# Reviewing a nanobody against a Luteimonas DUF2188 domain-containing protein

Target, possibly one domain of the full protein: MVRELIEVEASGDGWLVRGEGAALSCATKLQAIEQAHTLASRRYVETGRPTAVRVPVVGGMAVIVGACG

Starting nanobody (VHH): QVQLQESGGGLVQAGGSLRLSCAASGTTVSDNFNGWYRQAPGKEREFVATIFPRGSTYYADSVKGRFTISRDNAKNTVYLQMNSLKPEDTAVYYCAVFLFNPETQDLSGPYWGQGTQVTVSS

Backbone model:
């Protein structure tokens, strides 16, 4: 089963947490990563599908920093 | 010059406990994201646990309630307390640090340790 990805991305002056059918705006990347974990947990409880949190890093590929299921 | 050294792995019977340590140099563990990952033979490295700069913790479902990530700032060390171990927990465990810059909001790394073997016998 493929994990549903909750992604953190830069957006304007802030940060966006993007999942299936949901988006949240946050002022800081740390806040966005924390909210991404909350969304990943909530989506897992709601759908039963495993989830993961993926975040960008400087000079590299985006990485998984959280997972539910 | 970030360096991470894992220790505390070994052979343990199912139901037993181990505490892994990850001693860090070249960075302060409490300022950064710290994580534990594991890799069993023939499998991809998988997420186990993370602790955030603010102290929030998150766990893979397979270890939740059994494993606890923590850190000791005086020793600049991250821990993984592993209780109620199962044969399925057998893997090489890696600690990771992602350097967080609060001014730029950049996250860089990951920096990895060499890994420590955990073997859980039935």
């Amino acid at each position: 089963m493929v994990r549903e990805l909750i992604e953190v991305e830069a957006s304007g002056d802030g940060w966006l947490v993007r999942g299936e059918g949901a988006a949240l705006s946050c002022a800081t990347k740390l806040q966005a990563i924390e909210q991404a974990h909350t969304l990943a947990s909530r989506r897992y409880v709601e759908t039963g599908r495993p989830t993961a949190v993926r975040v960008p890093v400087v000079g590299g590929m985006a990485v998984i920093v959280g997972a539910c299921g | 010059q970030v360096q991470l050294q894992e220790s505390g792995g070994g052979l343990v019977q199912a139901g037993g406990s181990l505490r892994l340590s990850c001693a860090a140099s070249g960075t302060t563990v409490s300022d950064n994201f710290n994580g534990w990952y594991r890799q069993a033979p023939g499998k991809e490295r998988e997420f186990v646990a993370t602790i955030f700069p603010r102290g929030s913790t998150y766990y893979a479902d397979s270890v939740k309630g059994r494993f606890t990530i923590s850190r000791d700032n005086a020793k600049n060390t991250v821990y993984l307390q592993m209780n109620s171990l199962k044969p399925e927990d057998t893997a090489v465990y890696y600690c990771a640090v992602f350097l967080f810059n609060p001014e730029t909001q950049d996250l860089s790394g990951p920096y990895w340790g060499q890994g420590t073997q955990v073997t859980v016998s039935s």

The site spans a helical face of the target, including Lys29, Leu30, Ile33, Glu34 and His37, and a largely hydrophobic stretch of strands and loops from Val55 to Gly69. The binder's CDR1 and CDR2 meet the helix, while its framework and CDR3 cover the hydrophobic stretch.

All structures and binding outcomes here are a computer model's predictions, not measurements. Each round mutates the best design so far, called the template. Numbering runs sequentially along each chain and follows no antibody scheme.

## Round 1: Asn101 to Asp

Asn101, in the binder's CDR3, has no stable contact with the target. Where it becomes Asp, predicted affinity is about the same, and the template stands. Asp101 finds no steady partner either, which probably explains why the added charge matters little.

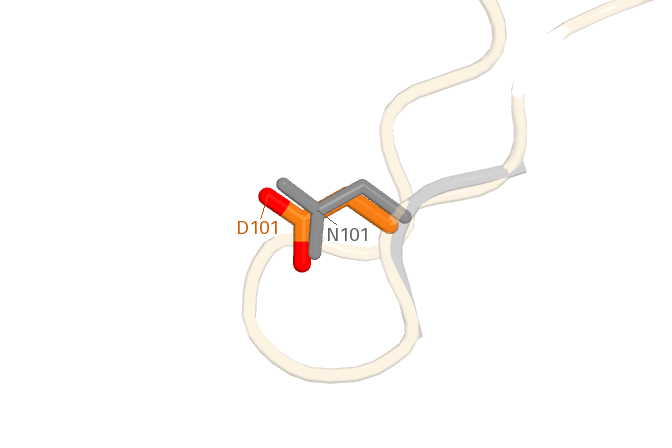
Asn101 to Asp, with the old side chain gray and the new orange; target residues, otherwise blue, are too distant to appear. Each close-up shows one of several predicted models, with close polar atoms joined by dashes; only those that persist from model to model count as bonds in the text.

## Round 2: Asp106 to Asn

CDR3's Asp106 rests against target Val58. Computed binding with Asn is essentially unaltered, and the mutation is not kept. Asn106 holds the same contact, suggesting that it needs no charge. Elsewhere, binder Arg54 loses its salt bridge to target Glu34 without evident cost.

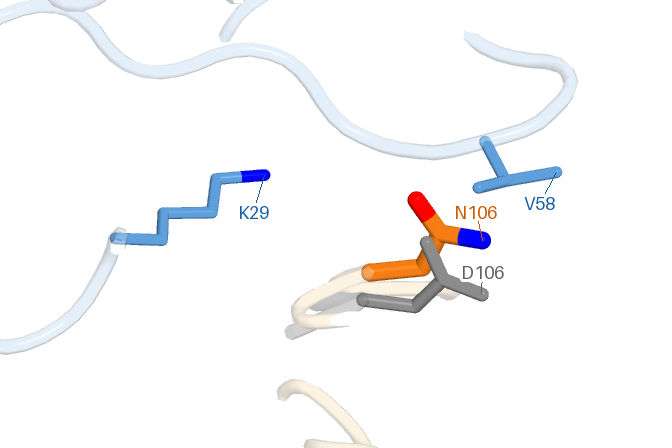
Asp106 to Asn, beside target Lys29 and Val58.

## Round 3: Phe98 to Arg

Phe98 in CDR3 lies against target Val63 and Val65. With Arg in its place, binding is predicted to be reduced, so Phe stays. The variant cannot be placed reliably on the target. A likely cause is that valines offer nothing to compensate a buried charge.

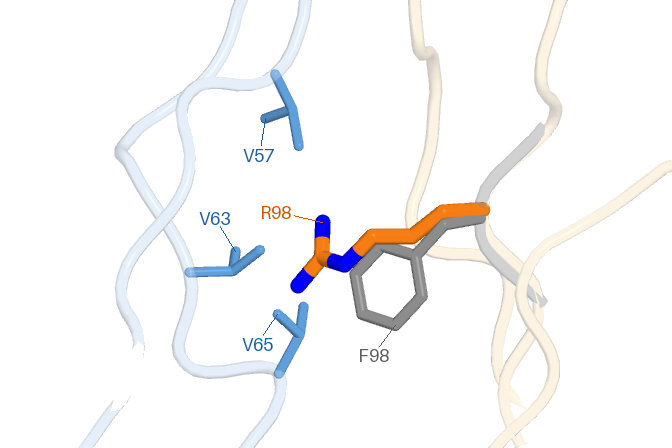
Phe98 to Arg, with target Val57, Val63 and Val65.

## Round 4: Phe52 to Leu

CDR2's Phe52 spreads across Leu30, Ile33, Glu34 and His37 of the target helix. Where Leu replaces it, predicted affinity climbs, and this variant becomes the template. Leu52 only grazes Ile33 and Glu34, so added contact does not explain the gain. The smaller side chain may let the loop settle more comfortably against the helix.

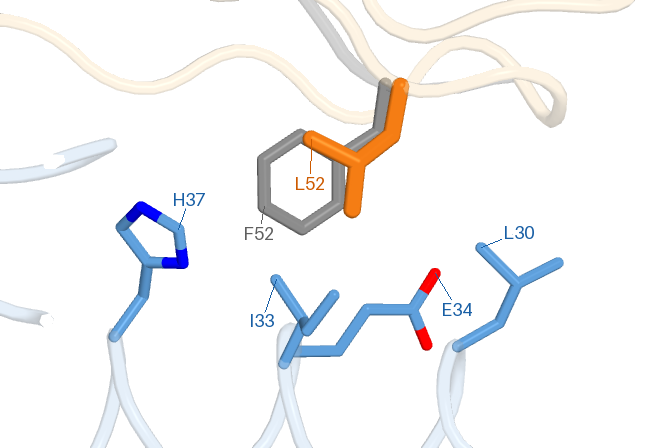
Phe52 to Leu, with target Leu30, Ile33, Glu34 and His37.

## Round 5: Tyr58 to Asp

Tyr58, also in CDR2, leans on target His37. Computed binding with Asp is far weaker, and the template is unchanged. No dependable bound arrangement emerges. A short, charged side chain probably cannot replace the broad surface that a ring presents to histidine.

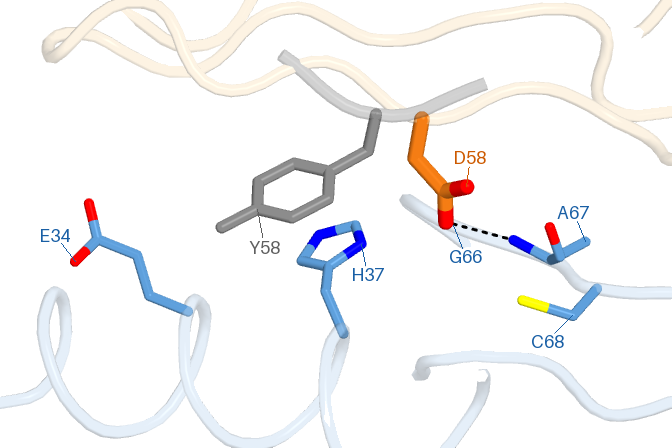
Tyr58 to Asp, near target Glu34, His37 and Gly66 through Cys68.

## Round 6: Phe98 to Tyr

The template's Phe98 still contacts target Val63 and Val65. With Tyr substituted, binding is expected to be roughly maintained, and Phe remains. Tyr98 touches both valines, and binder Leu107 picks up target Val57. The shared ring apparently does the same job with or without a hydroxyl.

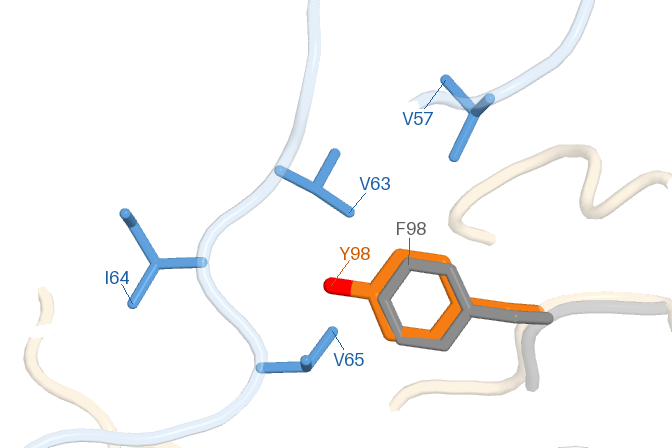
Phe98 to Tyr, with target Val57, Val63, Ile64 and Val65.

## Round 7: Gln105 to Gly

Gln105 in CDR3 nestles against target Trp15, Thr28 and Lys29 and hydrogen-bonds to the Lys29 backbone. Where it becomes Gly, modelled affinity drops, so Gln is retained. Gly105 merely brushes Lys29. Losing the packing and hydrogen bond is the likely cost, perhaps compounded by a looser loop.

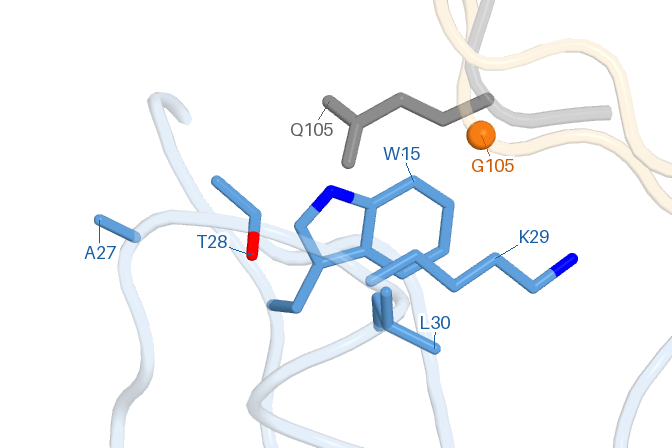
Gln105 to Gly, beside target Trp15, Thr28 and Lys29.

## Round 8: Tyr58 to Leu

This mutation swaps the binder ring lying on target His37 for an aliphatic side chain. The computed result is weaker binding, and Tyr stays. Leu58 still reaches His37, which suggests that hydrophobic contact alone falls short of what tyrosine's flat ring or hydroxyl provides.

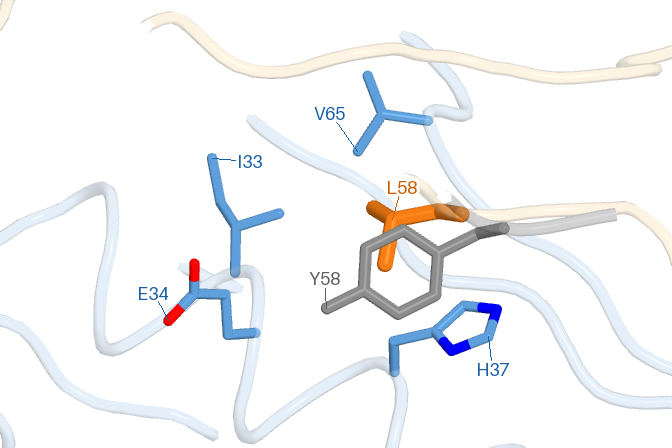
Tyr58 to Leu, with target Ile33, Glu34, His37 and Val65.

## Round 9: Leu107 to Ala

CDR3's Leu107 touches target Lys29 and shares a backbone-to-backbone hydrogen bond with target Val58. With Ala there, predicted binding is reduced, and the mutation is dropped. The hydrogen bond survives, but the Lys29 contact goes, so leucine's bulk seems to matter. Binder Phe47 and Asp61 also lose target Ala67 and Tyr44, respectively, although binder Phe98 gains target Val57.

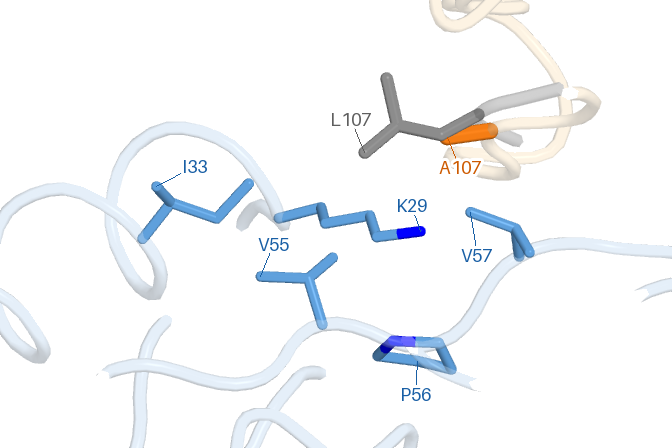
Leu107 to Ala, among target Lys29, Ile33 and Val55 through Val57.

## Round 10: Gln105 to Ile

Binder Gln105 offers a polar amide where it meets target Trp15, Thr28 and Lys29. Where Ile takes over, predicted affinity falls steeply, and the template stands. The model finds no convincing complex. Ile has no side-chain hydrogen-bonding group, and its branching near the backbone may fit poorly.

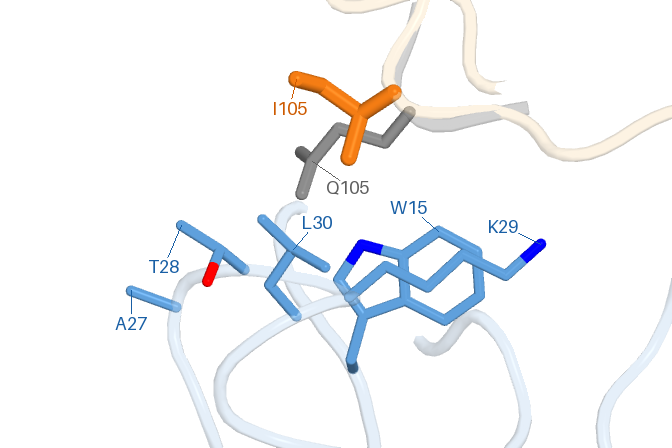
Gln105 to Ile, with target Trp15 and Ala27 through Leu30.

## Round 11: Phe98 to Glu

Here an acid replaces the binder ring covering target Val63 and Val65. Binding is computed to be far weaker, and Glu is discarded. Its contacts are unknown because the docking is uncertain. Taken with Arg, this suggests that the valine patch disfavors charge of either sign.

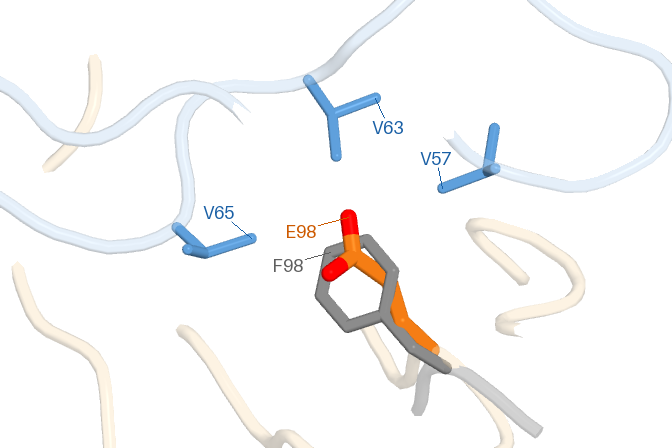
Phe98 to Glu, with target Val57, Val63 and Val65.

## Round 12: Gln105 to Tyr

An aromatic side chain replaces binder Gln105 beside target Trp15, Thr28 and Lys29. With this mutation applied, binding is expected to be greatly reduced, so Gln stays. No trustworthy placement results. Tyr can form hydrogen bonds, so its rigid bulk is the likelier problem.

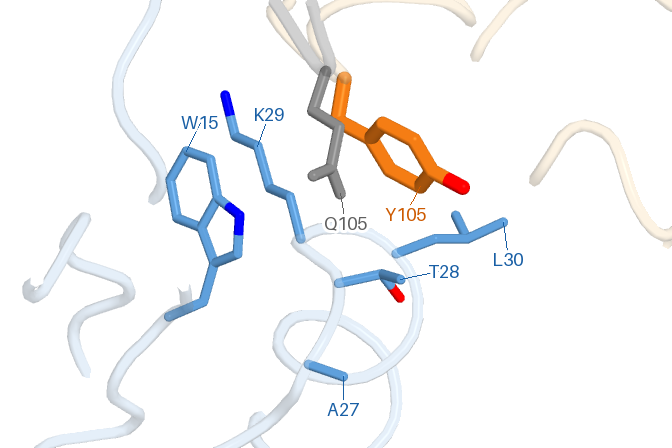
Gln105 to Tyr, near target Trp15, Thr28 and Lys29.

## Round 13: Phe98 to Leu

Binder Phe98, on target Val63 and Val65, gives way to a smaller hydrophobic residue. Where this mutation is made, predicted affinity climbs sharply, giving a new template. Leu98 keeps only Val63, while binder Leu107 gains target Val55 and Val57. Removing the ring plausibly lets CDR3 seat more closely while keeping the patch nonpolar.

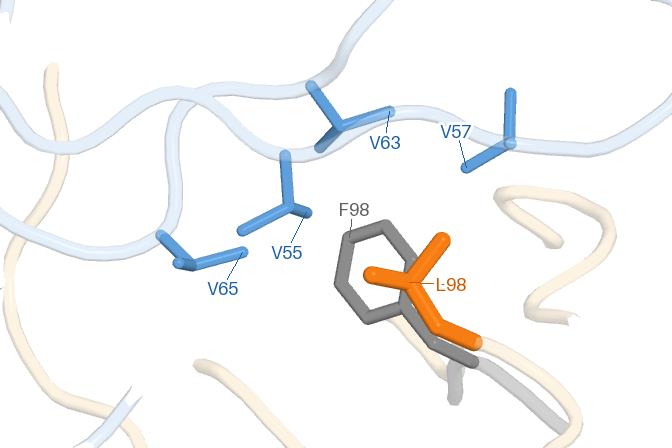
Phe98 to Leu, among target Val55, Val57, Val63 and Val65.

## Round 14: Phe33 to Leu

The binder's Phe33, in CDR1, contacts target Leu30 and Ile33. Computed binding with Leu is tighter, and the mutation joins the template. Leu33 retains target Ile33, which binder Leu52 now also engages, so less bulk may help the two loops share the helix. The hydrogen bond from binder Gln105 to target Lys29 disappears here, though other views of this design retain it.

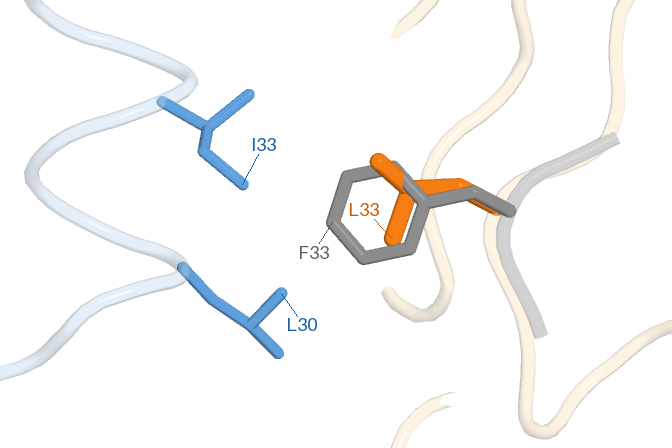
Binder Phe33 to Leu, beside target Leu30 and Ile33.

## Round 15: Pro53 to Tyr

Pro53 in CDR2 sits against target Leu30. With Tyr introduced, predicted binding is greatly reduced, and Pro is kept. Tyr53 still touches Leu30, but binder Leu33, Leu52 and Phe100 lose target Ile33, Glu34 and Leu30, respectively. Binder Leu33 and Thr50 instead meet target Val65, with Thr50 hydrogen-bonding to its backbone. Added bulk, or the loss of proline's rigidity, may shift the loops away from the helix.

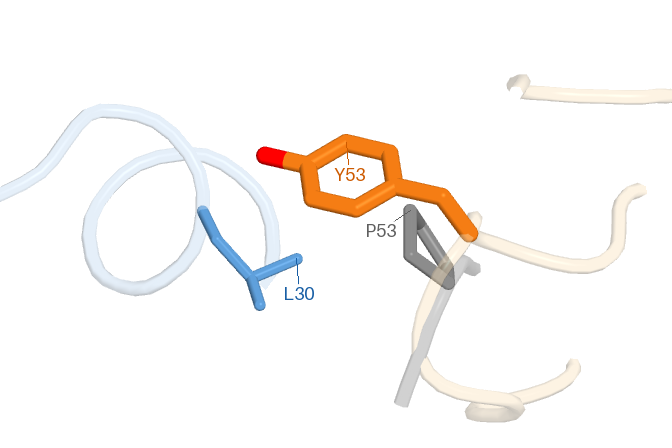
Pro53 to Tyr, beside target Leu30.

## Round 16: Gln105 to Arg

The template's Gln105 meets target Trp15, Thr28 and Lys29, with a hydrogen bond to the Lys29 backbone. Where Arg is substituted, modelled affinity is roughly preserved, and the template stands. Arg105 only skims those residues. Binder Leu107 loses target Val55 and Val57, while binder Leu33 and Thr50 gain target Val65, including a Thr50 hydrogen bond to its backbone. A long, flexible, polar side chain may adapt here in ways that Gly, Ile and Tyr cannot.

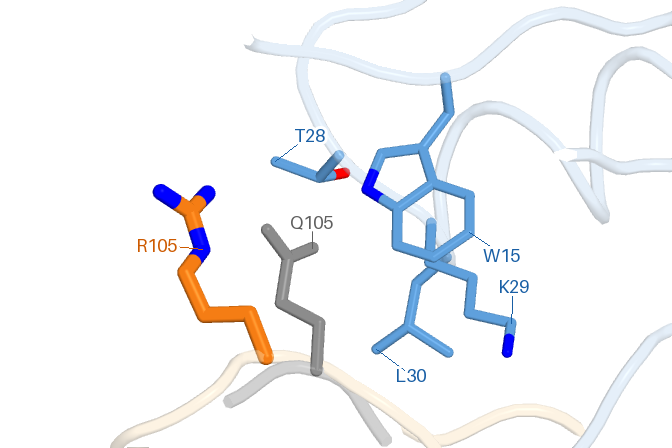
Gln105 to Arg, with target Trp15, Thr28, Lys29 and Leu30.

## The resulting design: Phe33, Phe52 and Phe98 to Leu

The best design is the template from round 14: QVQLQESGGGLVQAGGSLRLSCAASGTTVSDNLNGWYRQAPGKEREFVATILPRGSTYYADSVKGRFTISRDNAKNTVYLQMNSLKPEDTAVYYCAVLLFNPETQDLSGPYWGQGTQVTVSS

It is predicted to bind far better than the starting nanobody, and its interface is modelled with confidence.

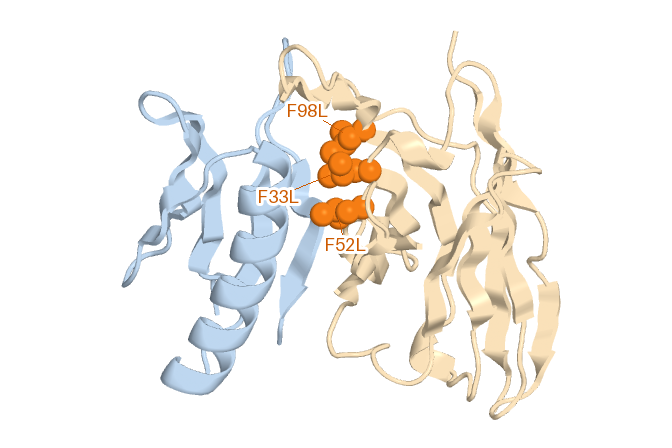
The whole complex, with the target pale blue, the binder pale orange and the mutated side chains as orange spheres.

## What the predictions favor

Against the target's helix and valine patch, the predictions favor moderate hydrophobic bulk. Leu outperforms Phe at binder positions 33, 52 and 98, even though it touches fewer target residues in each case. Smaller is not always better, since position 107 prefers Leu to Ala and position 58 prefers Tyr to Leu against target His37. Position 53 favors Pro over Tyr, and position 105 suits a long, flexible, polar residue, either Gln or Arg.

The modelled interface also rests on binder Phe47 against target Val65 through Ala67, a hydrogen bond from binder Tyr37 to the target's Ile64 backbone, and polar links from binder Arg54 and Ser56 to target Glu34. These positions are not varied, so their preferences remain open. Swapping Asn and Asp at binder 101 or 106 makes little predicted difference.

The predictions argue most strongly against charge at binder position 98, especially Glu, and against Asp at 58, Tyr at 53, and Ile or Tyr at 105.